# A minibinder against a Hypocreales reductase

An isoleucine on a β-strand of the target, a reductase from Hypocreales, meets the starting minibinder in two ways: its backbone hydrogen-bonds to a binder strand, and its side chain packs against nonpolar binder residues. All structures and binding effects described here come from prediction, not from laboratory tests.

Target sequence (possibly a single domain): MPRKSTTPSFSEKDIPDLKGYVIIVTGGNSGIGYETSFQLAKRGARVYIGGRSIKRVEDAIDQMNQAHGAKLDIRFLRLDLNDLK

Starting binder: SNAIDPILDALKKKLGNALAYAKEGKKFILLIPFPNEDDYDGPVFVVVYPPDSNVDEEAVEKAVEELKERDVDELIEEAKEAIKEGKYIRLN

Predicted structure:
């Protein structure tokens, strides 16, 4: 009797400890970029969220800190993806 | 935006390879393209620095400049191929 609960899934343990890493995530204020930034920062990485709008990125950071219950090492990085060809 | 969990699973697997490369002292780009290529949030690039690097704001801004010099469509195609093979895009 196969169990559906044995389907592959990942937990926080699947992401290794990232203390000492510096990581830039583009588009990190929404969508998959937001979740990527959040998961990496929860594992101890310093995460720079690349975006055009300081307001939208700071709002995303505040939301992540609230969801986590403590301040994460996440920082705004001005990155205009429209300048990428 | 609704298919986050499967994409996060792929990120976790690809991140292991990326971290091994970063431990060799090389900086790299990992692109996590969404299946929805019409997403205006754009592709997500993850740039990983070597562990315990003394990376300051100037070094981060330089990495952004290097990323801006790349053609985004070319980066997306390179990233799709790299993801298929468990590799990553190298950033100079």

This isoleucine is target I24. Binder strand 3 and the following loop pair with the target backbone from G20 to T26. Binder helix 1 lies against target I32, E35 and T36, while helices 2 and 3 reach target Y48 and the stretch from L77 to K85. Mutations are always in the binder, and each variant is made from and compared with the template, the best design so far.

## The paired strand and its flanks

The P51->F/S53->D/V64->E variant is predicted to bind far less strongly than the template. No reliable pose emerges. Originally, P51 rests on target Y21, S53 grazes target G20, and V64 packs against target L77 and L79. A charge between those leucines could be costly, but the three effects cannot be separated.

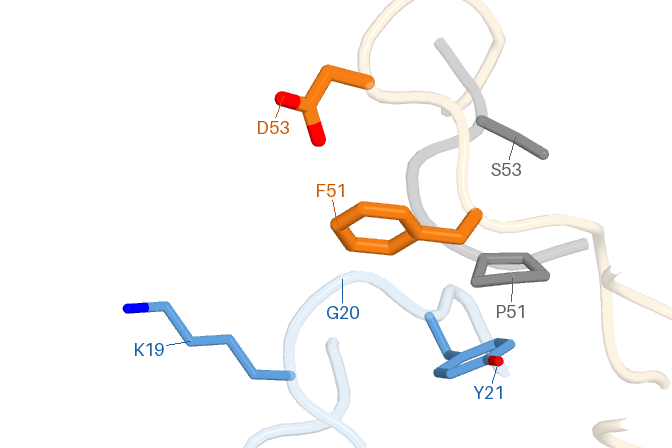
P51->F and S53->D near target K19, G20 and Y21, with old side chains gray, new ones orange and target residues blue. In every panel, a dashed line is a polar contact in that particular model; the description keeps to bonds found in a majority of the models.

With E57->D, predicted binding appears essentially unaffected. The shorter acid keeps the hydrogen bond to target Y48 but trades packing on that ring for a salt bridge to target R75, while binder I32 gains contact with target I32. These changes may offset one another, and E57 stays.

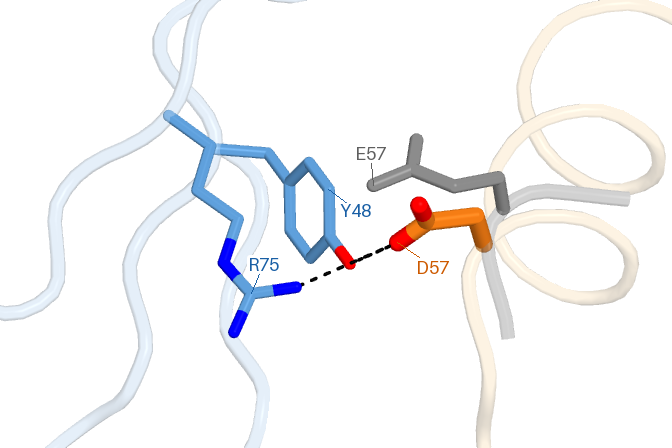
E57->D with target Y48 and R75.

The computed verdict on F34->T/V44->P/L67->F is worsened binding. In the template, F34 brushes target I32, V44 sits on target G33, and L67 contacts target L84. The variant cannot be placed with confidence, so no particular contact can be blamed.

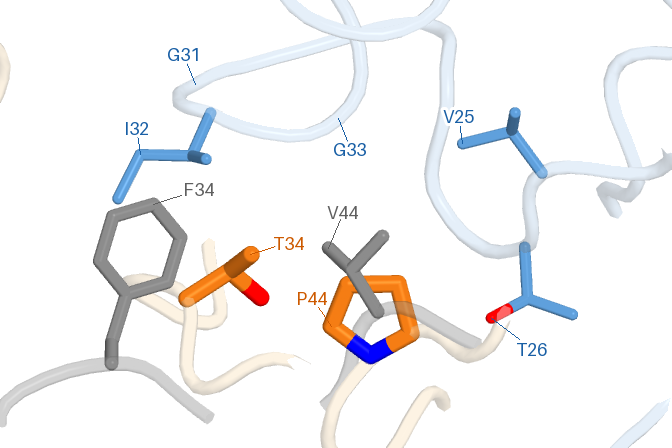
V44->P and F34->T near target V25, T26, I32 and G33.

What V44->H/V47->I/P51->W does to modelled binding is weaken it severely. The original residues pack on target G33, I24 and Y21, respectively. All three replacements are larger and might crowd the paired strands, although there is no dependable pose to confirm this.

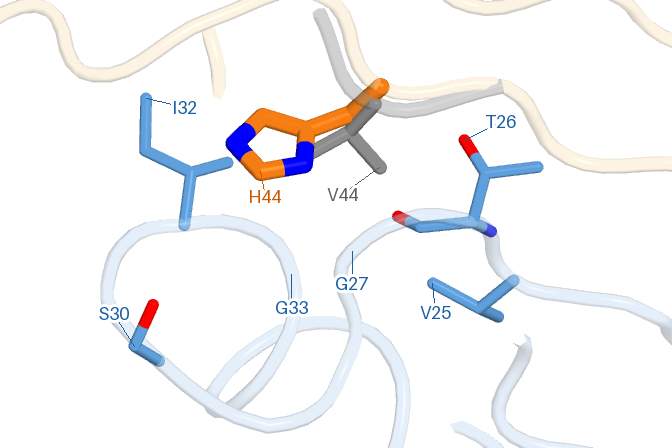
V44->H near target V25, T26, I32 and G33.

Assessed alone, V47->I is predicted to bind more strongly than the template. Isoleucine keeps the backbone hydrogen bond and packing with target I24, and its extra carbon plausibly improves the fit while preserving strand-friendly β-branching. The pose also shifts: binder A10, L15 and P50 gain contacts with target I15, I32 and Y21, while binder I7, K12 and L19 lose theirs with target I32, D14 and P16. This variant becomes the template.

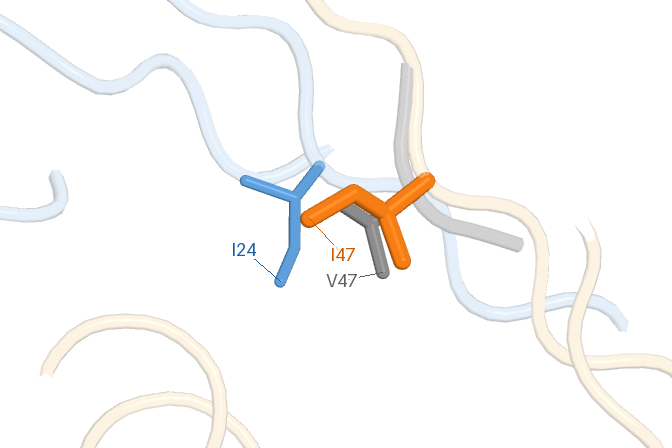
V47->I beside target I24.

In the presence of V44->P, predicted binding appears greatly diminished. Valine packs on target G33, whereas the proline variant has no well-defined pose. Proline may distort strand 3 just before binder F45 bonds to target T26. It could also account for the earlier F34->T/V44->P/L67->F result.

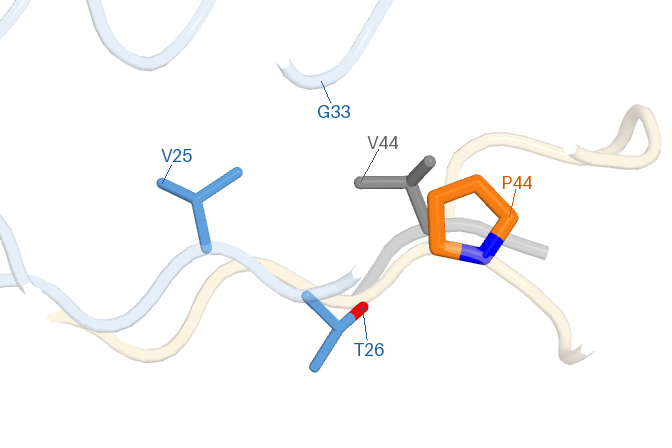
V44->P near target V25, T26 and G33.

## Loops and helices around the strand

For L15->P/Y49->E, the predicted verdict is much poorer binding. L15 ordinarily covers target I32, and Y49 both packs on target V22 and bonds to its backbone. No credible pose remains. Glutamate seems ill suited to that nonpolar surface, but the proline may contribute too.

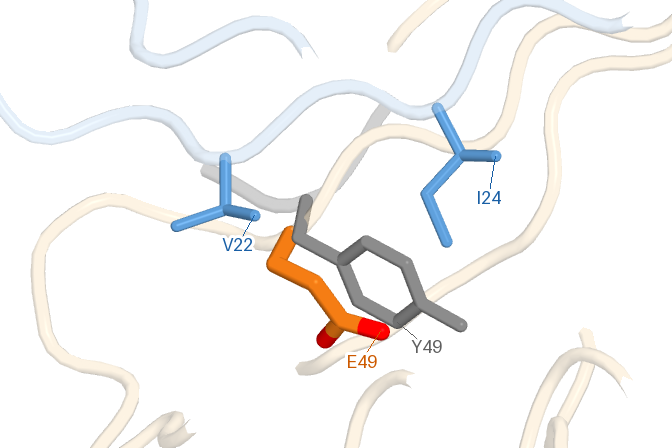
Y49->E near target V22 and I24.

E37->Y/R70->M/V72->A weakens binding in the model. Positions 37 and 70 have no stable target contact before or after, and A72 still touches target L84. The pose moves and binder V64 loses target L79, but these contacts do not reveal which mutation is responsible.

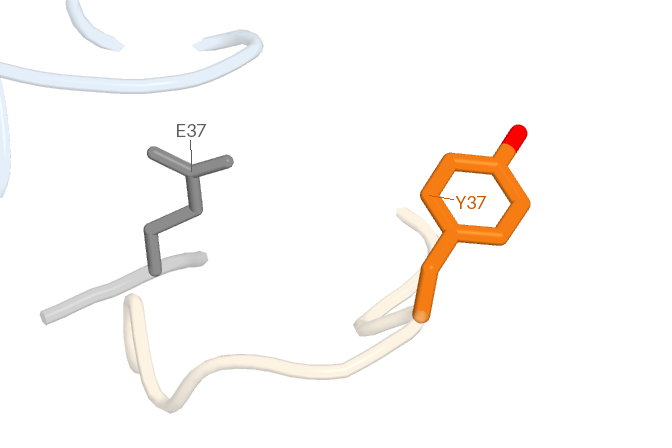
E37->Y, with the old binder overlaid on the new pose and no target residue close enough to draw.

Assessed for target binding, the P51->M variant is expected to fall far below the template. Proline lies against target G20 and Y21, and methionine yields no trustworthy pose. The earlier variants bearing phenylalanine or tryptophan here behave likewise, suggesting that proline's compact, rigid ring shapes this loop in a way that hydrophobic bulk cannot.

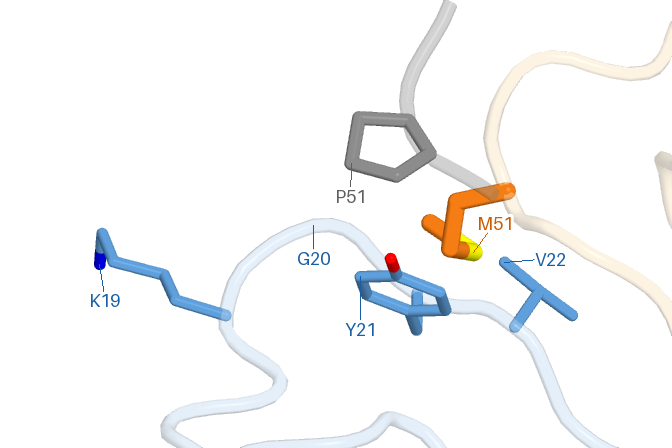
P51->M, overlaid on the earlier pose, near target K19, G20, Y21 and V22.

With L11->H/L67->F/K68->Y, computed binding appears diminished. L11 only skims target T36, whereas H11 hydrogen-bonds to it and packs on target I32. Y68 adds target L79 to the lysine's contact with target L84, but F67 loses L84. The binder shifts, gaining contacts through L8 and V55 and losing those acquired with V47->I. The new interactions apparently fail to compensate.

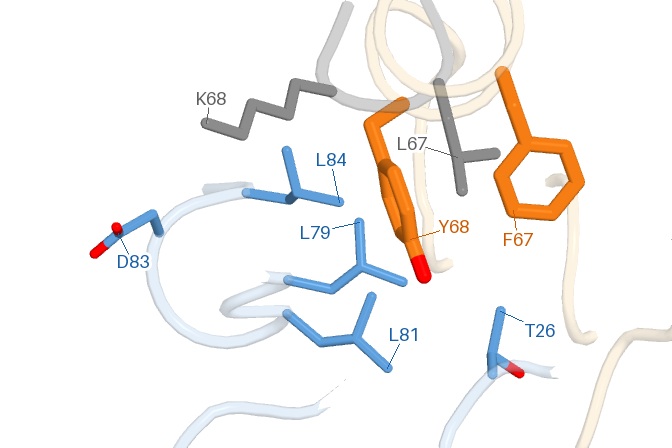
K68->Y and L67->F near target L79, D83 and L84.

The modelled verdict on Y40->M/V46->F is worsened binding. Position 40 has no lasting target contact in either form. V46 lightly touches target I23, I24, V25, T36 and L40, while F46 packs against the last three. Binder V44 loses target G33, so the ring may wedge the neighboring strand segment away, though its effect is not isolated.

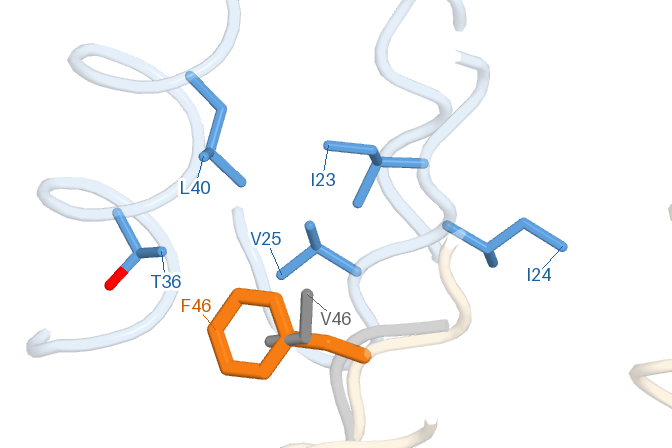
V46->F among target I23, I24, V25, T36 and L40.

## The nonpolar face of the target strand and the L84 patch

What P33->I/Y49->F/V72->Y does to predicted binding is strengthen it. F49 keeps its backbone bond and packing with target V22 and adds target I24, a nonpolar setting that may suit a ring without a hydroxyl. Y72 extends the contact with target L84 to K85, while position 33 still makes no consistent contact. In the shifted pose, binder I7, L8 and K12 meet target I32, Q39 and D14, replacing the contacts acquired with V47->I. Credit cannot be divided, and all three mutations enter the template.

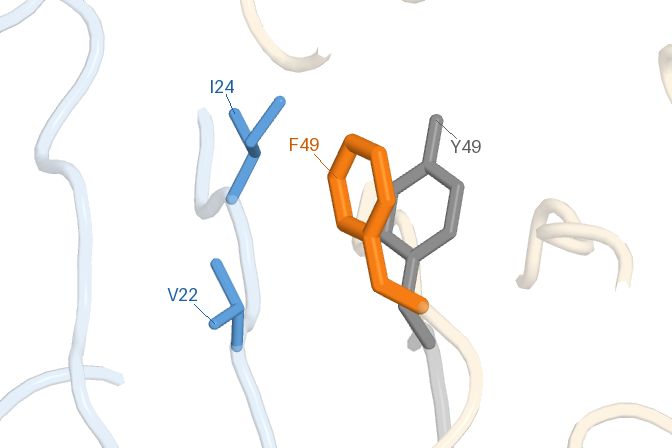
Y49->F against target V22 and I24.

The I47->F/F49->N/E57->W variant is predicted to bind much more weakly than the template. It has no reliable pose. I47 and F49 normally share target I24, and E57 hydrogen-bonds to target Y48. Lost β-branching, reduced nonpolar cover and the missing acid are all possible causes.

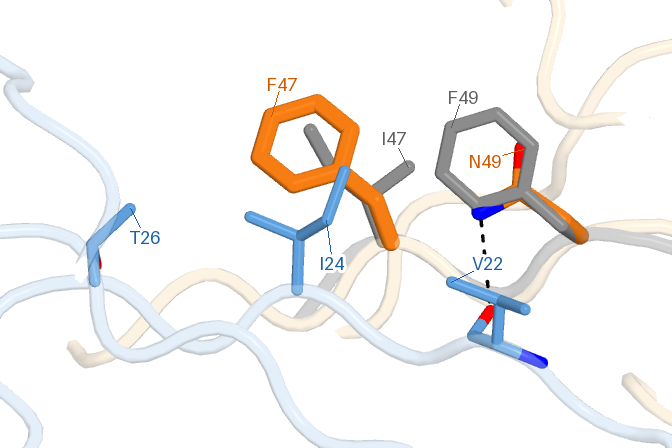
F49->N and I47->F near target V22, I24 and T26.

In the presence of L67->F alone, modelled binding appears about unchanged. The ring keeps leucine's contact with target L84 and adds target T26 and L81. Elsewhere, binder K12 loses a salt bridge to target D14, and Y72 loses target K85. The position seems to tolerate a ring without net benefit, and L67 stays.

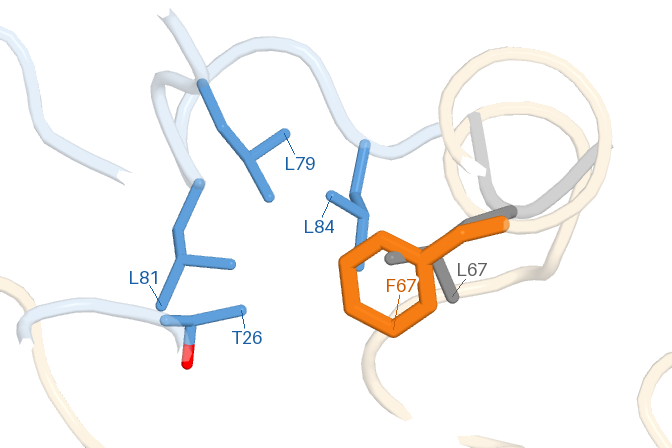
L67->F among target T26, L79, L81 and L84.

## Helix 1 and nearby loops

For P6->I/G42->N, the computed verdict is improved binding. Neither position holds a steady target contact before or after, but binder I7 gains target T36 and L11 gains target I15. Removing proline may regularize helix 1, although the contacts leave the cause open. Both mutations are carried forward.

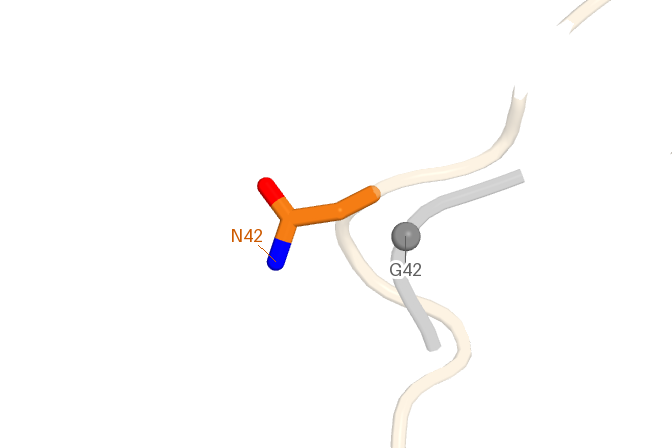
G42->N, with no target residue close enough to draw.

K12->L strengthens predicted binding. Lysine packs on target D14 and I15, whereas leucine has no persistent target contact. The pose shifts: binder A3 reaches target Y21, and I6 and I7 reach target L18, while I7 leaves target I32 and T36 and L11 leaves target I15. The benefit therefore seems indirect, perhaps through a reseating of helix 1. The mutation is kept.

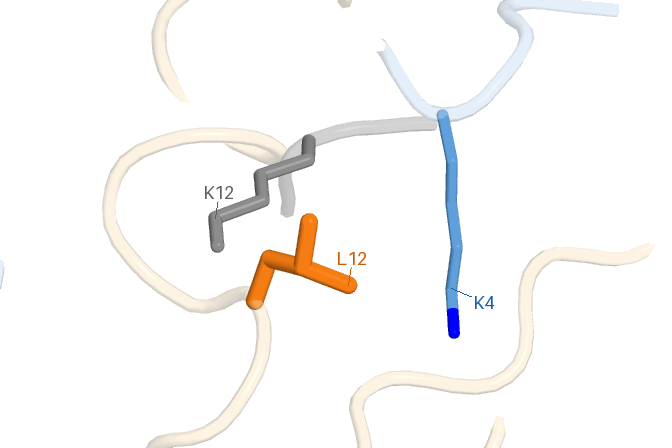
K12->L near target K4, with the old binder overlaid on the new pose.

## The assembled interface

The best design carries P6->I/K12->L/P33->I/G42->N/V47->I/Y49->F/V72->Y. It is predicted to bind far better than the starting binder, with a confidently modelled interface.

Final binder: SNAIDIILDALLKKLGNALAYAKEGKKFILLIIFPNEDDYDNPVFVIVFPPDSNVDEEAVEKAVEELKERDYDELIEEAKEAIKEGKYIRLN

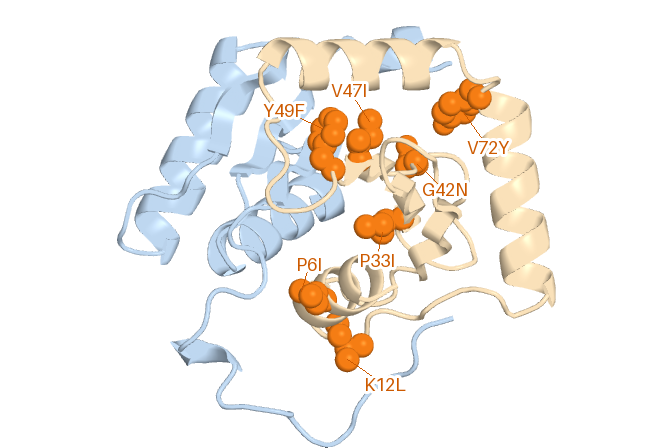
The final complex, with the target pale blue, the binder pale orange and side chains that differ from the start shown as orange spheres.

The predictions favor an intact backbone pairing of binder F45, I47, F49 and D52 with target T26, I24, V22 and G20. Nonpolar side chains cover this pairing: isoleucine is preferred to valine at binder 47, and F49 and V60 join it around target I24. The models also favor keeping V44 against target G33 and P51 against target Y21.

On one flank of the best model, binder I7 and L11 supply aliphatic packing against target L18, I23, T36 and L40, and D9 pairs with target R43. On the other, binder L67 and Y72 cover target L84, and K68 pairs with target D83. Either acid appears acceptable at binder 57, beside target Y48.

The clearest changes to avoid are proline at binder 44 and replacement of P51. Polar substitutions at 49 and a ring at 46 are also suspect, though seen only in combinations. Added contacts alone do not ensure stronger predicted binding, and positions with no steady target contact may still influence how the binder sits.